# Substitutions in a nanobody against a DUF4087 protein

The target was a DUF4087 domain-containing protein from Alphaproteobacteria.

Target sequence: MPGLSILFFLLASPLETRCGWLDNPSPANWWLTDRDGEWVLMLQGAHDRNGFIDAPWDTGAGDWVETNGSYGYGCGCFIGSVDPATGWATSVIRVQPLPLAQCRQDPALPPR

Starting nanobody, numbered sequentially along the chain: EVQLVESGGGLVQAGGSLRLSCVASGITSDLNFMAWYRQPPGNERDWVATIIKSLITEADSVKGRFTVSRDNAKNTLYLQMNSLEPEDTATYYCWDLKRNIWGQGTLVTVSS

Computed backbone of the complex, before any changes:
């Protein structure tokens, strides 16, 4: 049945840009907190197929607060898609570091 | 101020079970970004398990024997340890990954 692939429009989650607090407090644990909540990018011990491991990071003025050796948090965006039912990022195409002030000045984000 | 206090450790025979508790006090948390680590005598801290949102992962050495759960009404994270082996002897710590706060630990000794 050609053309019954019309259900493709059900799966085409548009690429989104989600911006907020980017956390990596320990090895292999990454998430981003935006106005909608926390989106898991990587979890230690899980098989990760959303592309985060290989996603390019834009060069730029991203600041980083070290809370555990070199691990800590910063401000940033990722470009990709999420599954709201699980809280996972389902695709990660690119990461864009941002200055801390951008997250600190955003009233929709928890203060840090 | 948030504090984590572990309890439930003790002496148990191999094959036995223990349930550890990690009680969080201070700012209310849903305990969605937590981990268990352990430090065997004379060794470095080893990762045991992580719970991020609804997803739990465990180290291969404890998979199938240890279960992580939480009770948000009591601000408590649990580690149910079954089929204990002498190699499980360690001080067990909980860690709040978002706040970078460790508990002081509870000693588990497994005798043969």
């Amino acid at each position: 049945m050609p053309g019954l692939s019309i259900l493709f429009f059900l799966l085409a989650s548009p690429l989104e840009t989600r911006c907020g607090w980017l956390d990596n407090p320990s090895p292999a644990n990454w998430w981003l907190t935006d106005r909608d909540g926390e989106w898991v990018l990587m979890l230690q011990g899980a098989h990760d197929r959303n592309g985060f491991i290989d996603a390019p990071w834009d060069t730029g003025a991203g600041d980083w607060v070290e809370t555990n050796g070199s691990y800590g948090y910063g401000c940033g965006c990722f470009i990709g898609s999420v599954d709201p039912a699980t809280g996972w990022a389902t695709s990660v195409i690119r990461v864009q570091p941002l200055p801390l002030a951008q997250c600190r000045q955003d009233p929709a984000l928890p203060p840090r | 101020e948030v504090q984590l206090v572990e309890s439930g450790g003790g002496l148990v025979q191999a094959g036995g079970s223990l349930r550890l508790s990690c009680v969080a006090s201070g700012i209310t948390s849903d305990l969605n970004f937590m981990a268990w680590y352990r430090q065997p005598p004379g060794n470095e801290r080893d990762w045991v398990a992580t719970i991020i949102k609804s997803l739990i992962t465990e180290a291969d050495s404890v998979k199938g024997r240890f279960t992580v759960s939480r009770d948000n009404a009591k601000n408590t994270l649990y580690l149910q340890m079954n089929s204990l082996e002498p190699e499980d002897t360690a001080t067990y710590y909980c860690w709040d990954l978002k706040r970078n706060i460790w508990g002081q630990g509870t000693l588990v000794t497994v005798s043969s």

Nothing was measured at the bench; all structures and effects on binding were computed.

## Round 1: F to V at position 33, T to N at 57, L to Y at 97

Each binder loop took one substitution. F33 in CDR1 lay against target W31 and E38. T57 in CDR2 touched target L43, G45 and A46 and hydrogen-bonded to the Q44 backbone, while L97 in CDR3 grazed target P25, S26 and W31.

Predicted affinity fell sharply. The variant could not be placed reliably, so no single cause emerged. The starting design remained the template, the best so far.

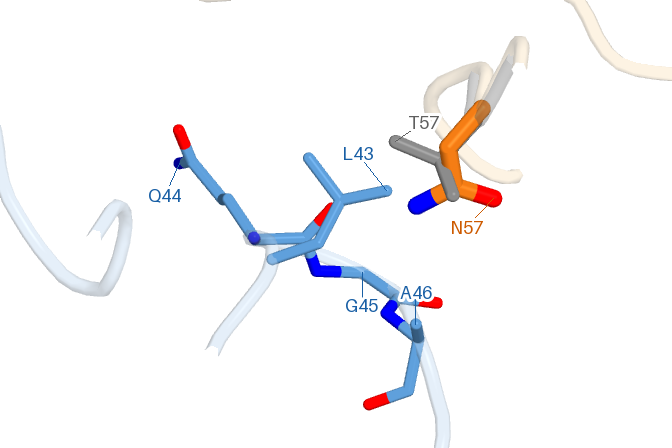
T to N at position 57, overlaid on the earlier pose, with the old side chain gray, the new orange and target L43, Q44, G45 and A46 blue. Only one of the repeated predictions is pictured each time, with dashes for its possible hydrogen bonds; the description keeps to bonds found in a majority of the models.

## Round 2: K to R at position 53

K53 in the binder's CDR2 formed a salt bridge and a backbone hydrogen bond with target E38, and touched G87. Arginine ranked lower. It kept both bonds, but the binder shifted and lost packing on target G87, L43, N68 and W31, suggesting that the larger guanidinium fitted these surroundings poorly.

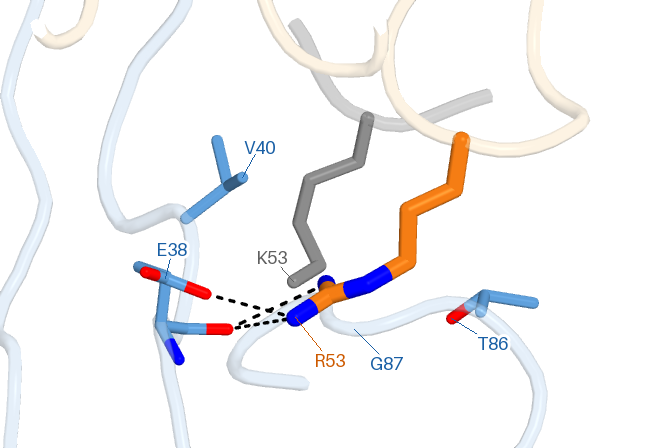
K to R at position 53, near target E38, V40, T86 and G87.

## Round 3: L to M at position 97

Binder L97 only skimmed target P25, S26 and W31. Methionine was predicted to be deleterious. It reached target W31, but binder I52 lost that ring and T50 lost target L43, so the new contact apparently came at CDR2's expense.

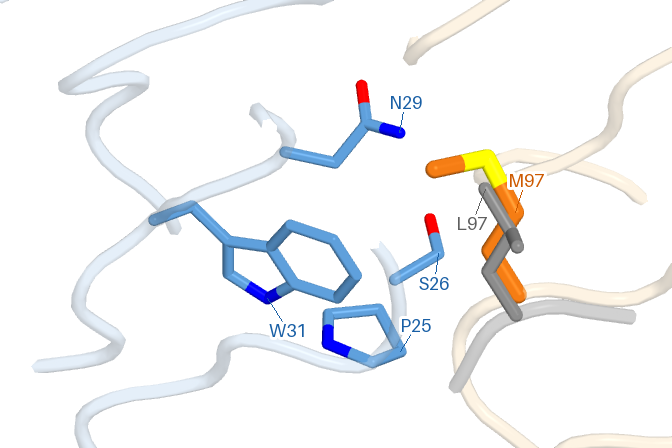
L to M at position 97, beside target P25, S26, N29 and W31.

## Round 4: F to L at position 33, I to V at 52, K to L at 53

In the binder, F33 and K53 both met target E38, while I52 in CDR2 rested on target N29, W31 and L43. The variant ranked far lower and had no dependable pose. Shrinking two hydrophobic side chains while removing a salt bridge may have left too little to anchor it.

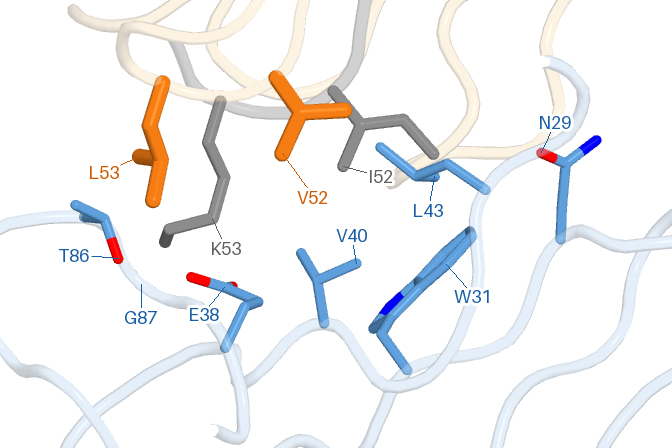
I to V at position 52 and K to L at 53, near target N29, W31, E38 and L43.

## Round 5: F to V at position 33, L to G at 55, N to D at 100

Binder F33 covered target W31 and E38, L55 in CDR2 leaned on target W88, and N100 in CDR3 hydrogen-bonded to the target's T67 backbone. Replacing all three was predicted to be strongly deleterious. No convincing complex emerged, so lost hydrophobic packing was only a plausible cause.

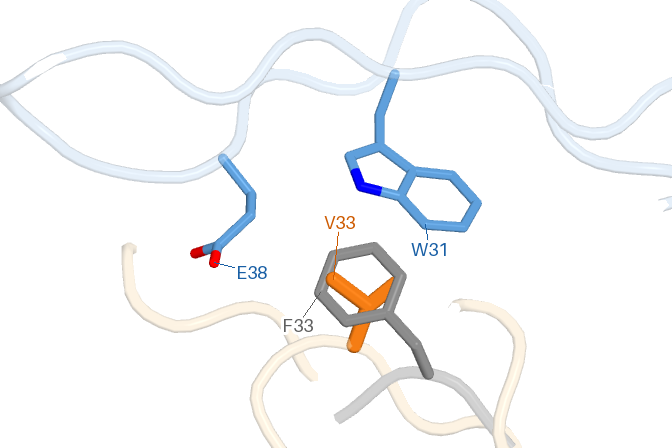
F to V at position 33, facing target W31 and E38.

## Round 6: F to Y at position 33, I to D at 52, N to A at 100

Binder F33 and I52 shared target W31, and N100 held the target's T67 backbone. This variant was predicted to bind more weakly. In a shifted pose, Y33 met target W31, V40 and L43, and D52 hydrogen-bonded to target W88. Losing the backbone bonds to target T67 and E38, along with binder L55's packing, probably outweighed those gains.

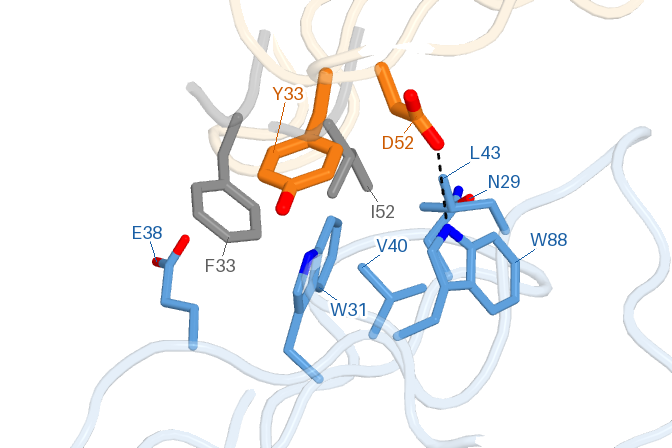
I to D at position 52 and F to Y at 33, among target W31, V40, L43 and W88.

## Round 7: L to R at position 55

Binder L55 touched only target W88. With arginine there, predicted affinity rose. R55 kept that contact, added target L43 and formed a salt bridge with D48. Its aliphatic stem seemed to do leucine's job while its charged tip reached the acid. This variant became the template.

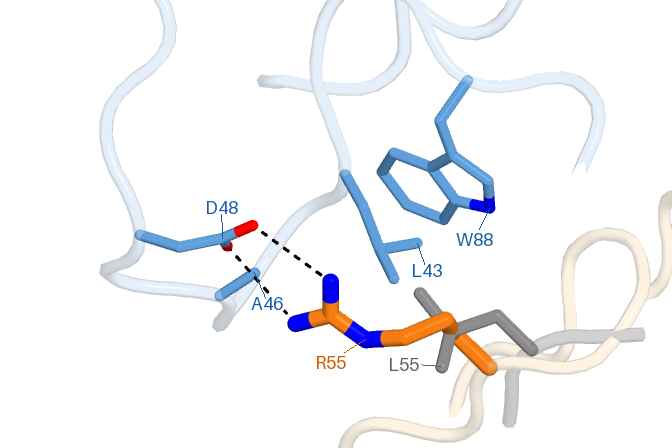
L to R at position 55, near target L43, A46, D48 and W88.

## Round 8: I to H at position 52

Binder I52 now sat against target N29, V40 and L43. Histidine ranked far lower. The pose moved, H52 hydrogen-bonded to target E38, and binder K53 lost its hold on that residue. The imidazole appeared to displace a better partner for the acid.

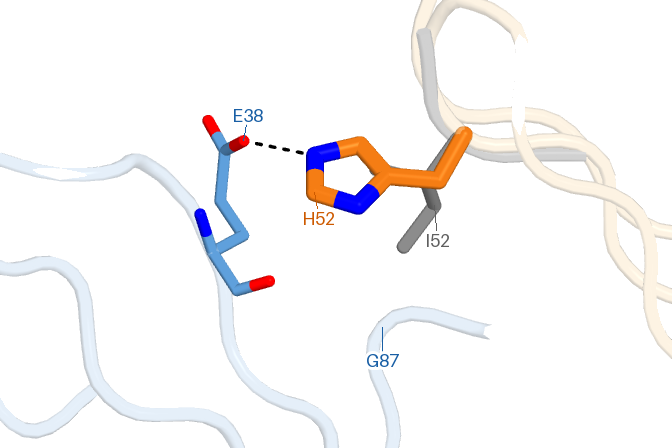
I to H at position 52, near target E38 and G87, with the old binder overlaid on the new pose.

## Round 9: K to R at position 53

In the R55 template, binder K53 bonded to target E38 and touched V40 and G87. Arginine again lowered predicted affinity. It kept the salt bridge but not the backbone bond, and binder R55 parted from target D48 and L43 as the pose shifted, probably undoing the earlier gain.

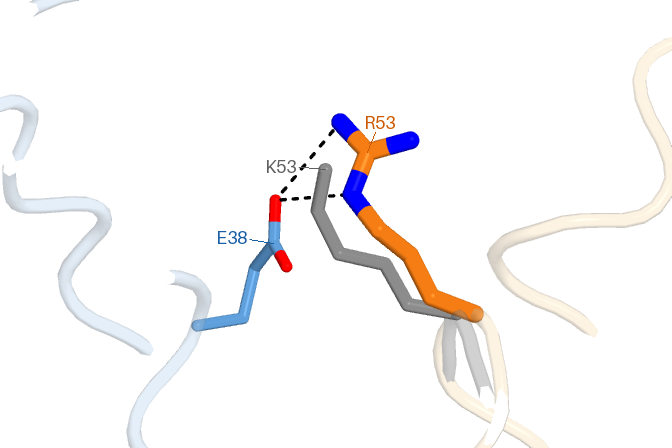
K to R at position 53, beside target E38, with the old binder overlaid on the new pose.

## Round 10: S to A at position 54

S54 in the binder's CDR2 made no consistent contact with the target. Alanine was predicted to be deleterious. It made none either, and although neighbouring R55 lost target L43, the contacts did not really explain the result.

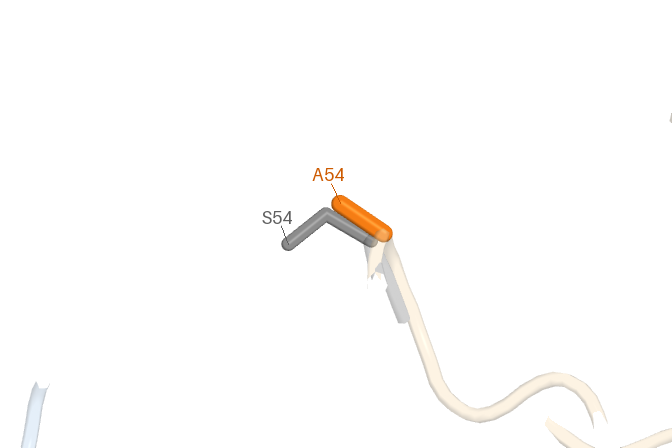
S to A at position 54, with the old binder overlaid on the new pose and no target residue near enough to draw.

## Round 11: F to V at position 33, K to Y at 53, L to I at 97

Binder F33 lay on target W31 and E38, K53 paired with target E38, and L97 brushed the patch around target S26. Predicted affinity fell steeply. In a changed pose, I97 engaged target S26, N29 and W31, but V33 lost target E38 and Y53 could only rest against it. The weakened grip on that acid likely mattered.

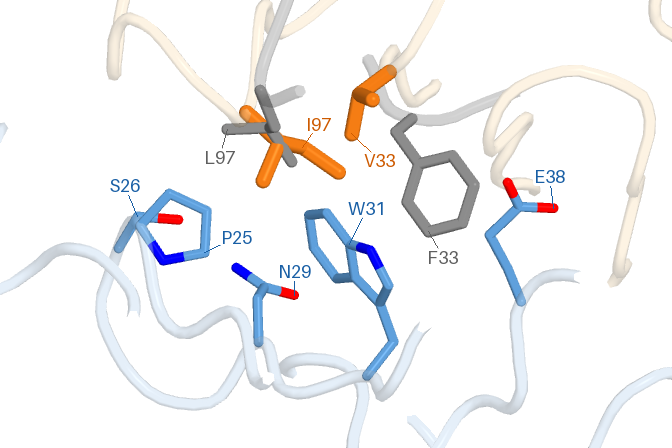
L to I at position 97 and F to V at 33, near target S26, N29, W31 and E38.

## Round 12: I to A at position 52, K to R at 53, N to D at 100

Binder I52 contacted target N29, V40 and L43, K53 held target E38, and N100 bonded to the target's T67 backbone. The combination was predicted to bind more tightly and became the template.

The binder settled differently. A52 lay against target W88 and hydrogen-bonded to it through its own backbone, R53 kept both bonds to target E38, and D100 touched target S26 and bonded to N68. Framework Y37 gained a hydrogen bond to target Q44. A smaller residue at 52 may have made room for arginine, though no substitution could be credited alone.

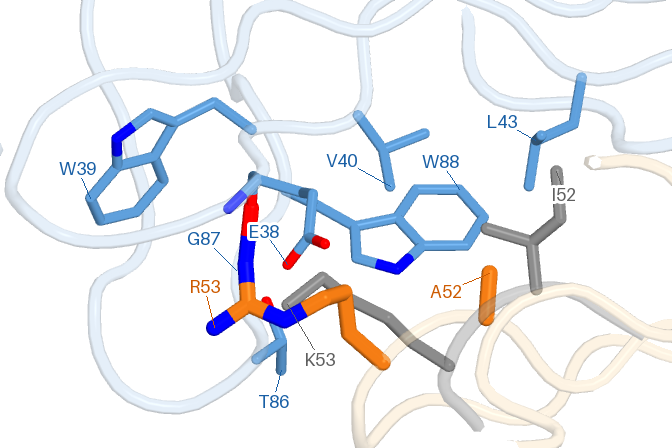
K to R at position 53 and I to A at 52, near target E38, V40, L43 and W88.

## Round 13: F to R at position 33, S to T at 54, R to T at 55

Binder F33 covered target W31, E38 and V40, and S54 now bonded to the backbones of target A85 and T86. R55 paired with target D48 and touched T86 and W88. The variant ranked far lower, with no trustworthy placement. Removing both an aromatic anchor and a salt bridge was probably too costly.

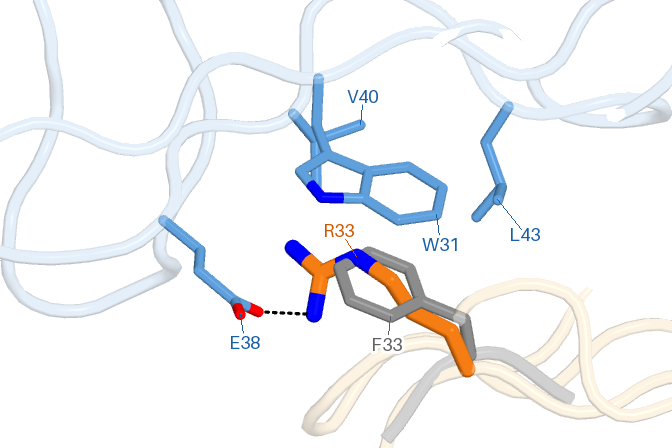
F to R at position 33, facing target W31, E38, V40 and L43.

## Round 14: S to A at position 54

Here alanine replaced a binder serine that hydrogen-bonded to the backbones of target A85 and T86. It was predicted to be beneficial and was carried forward. A54 nestled against target T86, and their backbones shared a hydrogen bond. The contrast with round 10 suggested that the methyl helped only once the loop lay against this surface.

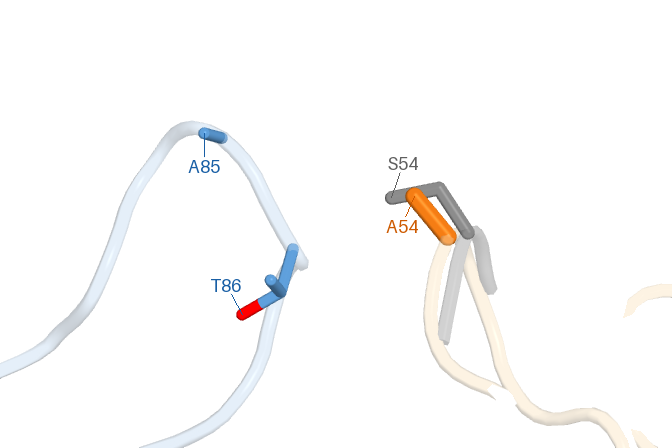
S to A at position 54, beside target A85 and T86.

## Round 15: N to H at position 32, A to F at 52, L to Y at 97

N32 in the binder's CDR1 scarcely reached target E38, and A52 lay on target W88. L97 now touched target N29 and bonded through its backbone to S26. Predicted affinity fell markedly. H32 bonded to target E38, F52 met target V40, G87 and W88, and Y97 met target W31. However, the backbone bonds from 52 and 97 vanished, as though the added bulk had levered the loops out of place.

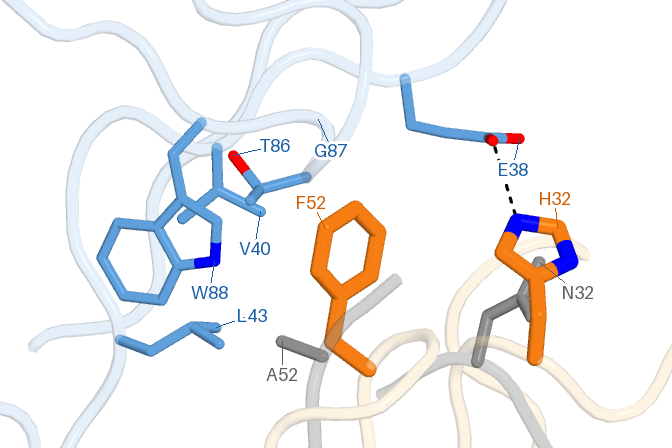
A to F at position 52 and N to H at 32, near target E38, V40, G87 and W88.

## Round 16: R to K at position 53, L to M at 97, D to N at 100

Binder R53 contacted target E38 and G87, L97 target S26 and N29, and D100 target S26 and N68. The variant was predicted to bind much more weakly. K53 and N100 resumed their original bonds, and M97 touched target N29 and W31, but hydrogen bonds to target S26, N68, Q44 and W88 were lost. The template's contacts seemed to depend on one another.

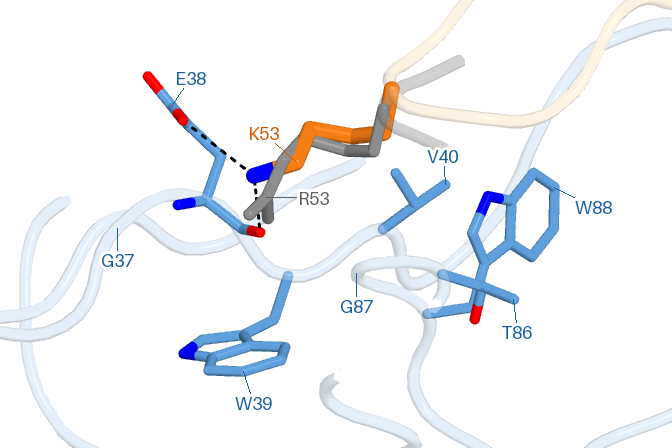
R to K at position 53, near target E38, W39, V40 and G87.

## Round 17: F to L at position 33

The binder's F33 ring spanned target W31, E38 and V40. Leucine alone was predicted to be strongly deleterious. It kept the first two contacts but missed V40, while binder A52 lost target W88 and Y37 lost target Q44. The broad, flat ring probably braced the wider interface.

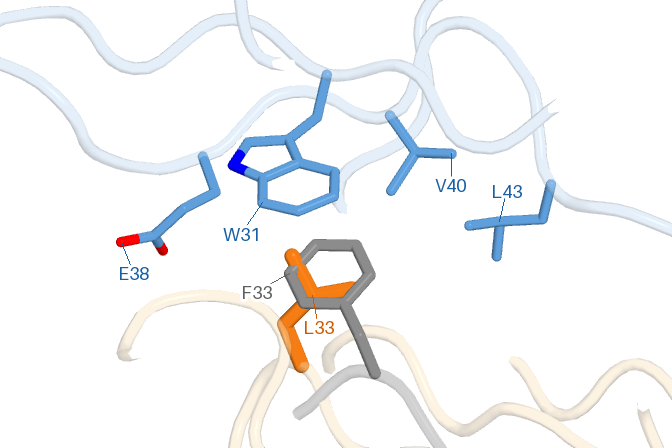
F to L at position 33, facing target W31, E38, V40 and L43.

## Round 18: L to G at position 97

Binder L97 rested on target N29, with its backbone bonded to target S26. Glycine ranked far lower and gave no reliable pose. It likely removed useful packing and made CDR3 too flexible.

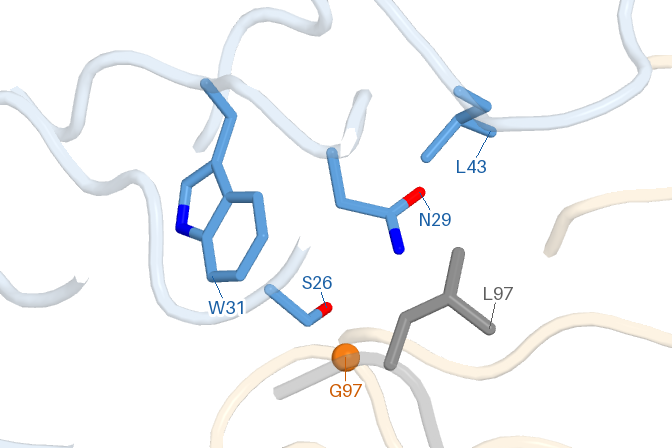
L to G at position 97, near target S26, N29, W31 and L43.

## The final design and what the target favored

The round 14 design was the best overall and ranked far higher than the start. It carried I to A at position 52, K to R at 53, S to A at 54, L to R at 55 and N to D at 100, and its interface was modelled with confidence.

Final sequence: EVQLVESGGGLVQAGGSLRLSCVASGITSDLNFMAWYRQPPGNERDWVATIARARITEADSVKGRFTVSRDNAKNTLYLQMNSLEPEDTATYYCWDLKRDIWGQGTLVTVSS

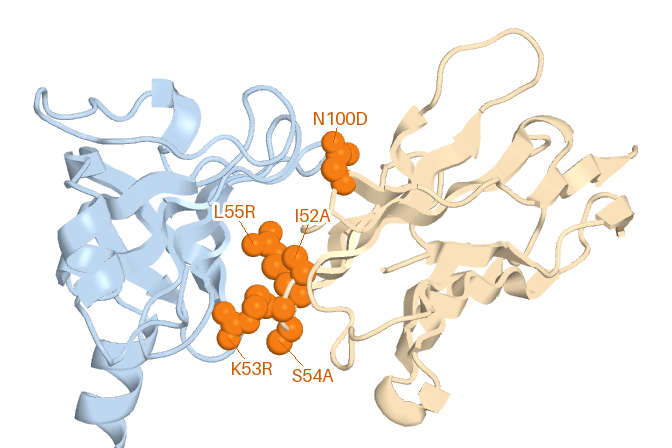
The final complex, with the target pale blue, the binder pale orange and the substituted side chains as orange spheres.

The predictions favored phenylalanine at binder position 33, over target W31, E38 and V40, and long basic side chains near the target's acids: R53 and K98 at E38, and R55 at D48. Small residues at 52 and 54 appeared to let the CDR2 backbone bond to target W88 and T86. In CDR3, leucine at 97 and aspartate at 100 suited target S26, N29 and N68. Aromatic binder residues Y37, W47 and W95 completed the interface along target Q44 to A46 and at P27.

The predictions disfavored losing the ring at 33, placing bulky rings at 52, and using glycine or methionine at 97. They also argued against transferring R53 or A54 in isolation, since both ranked lower beside I52 and N100 and featured in higher-ranking designs only alongside A52 and D100.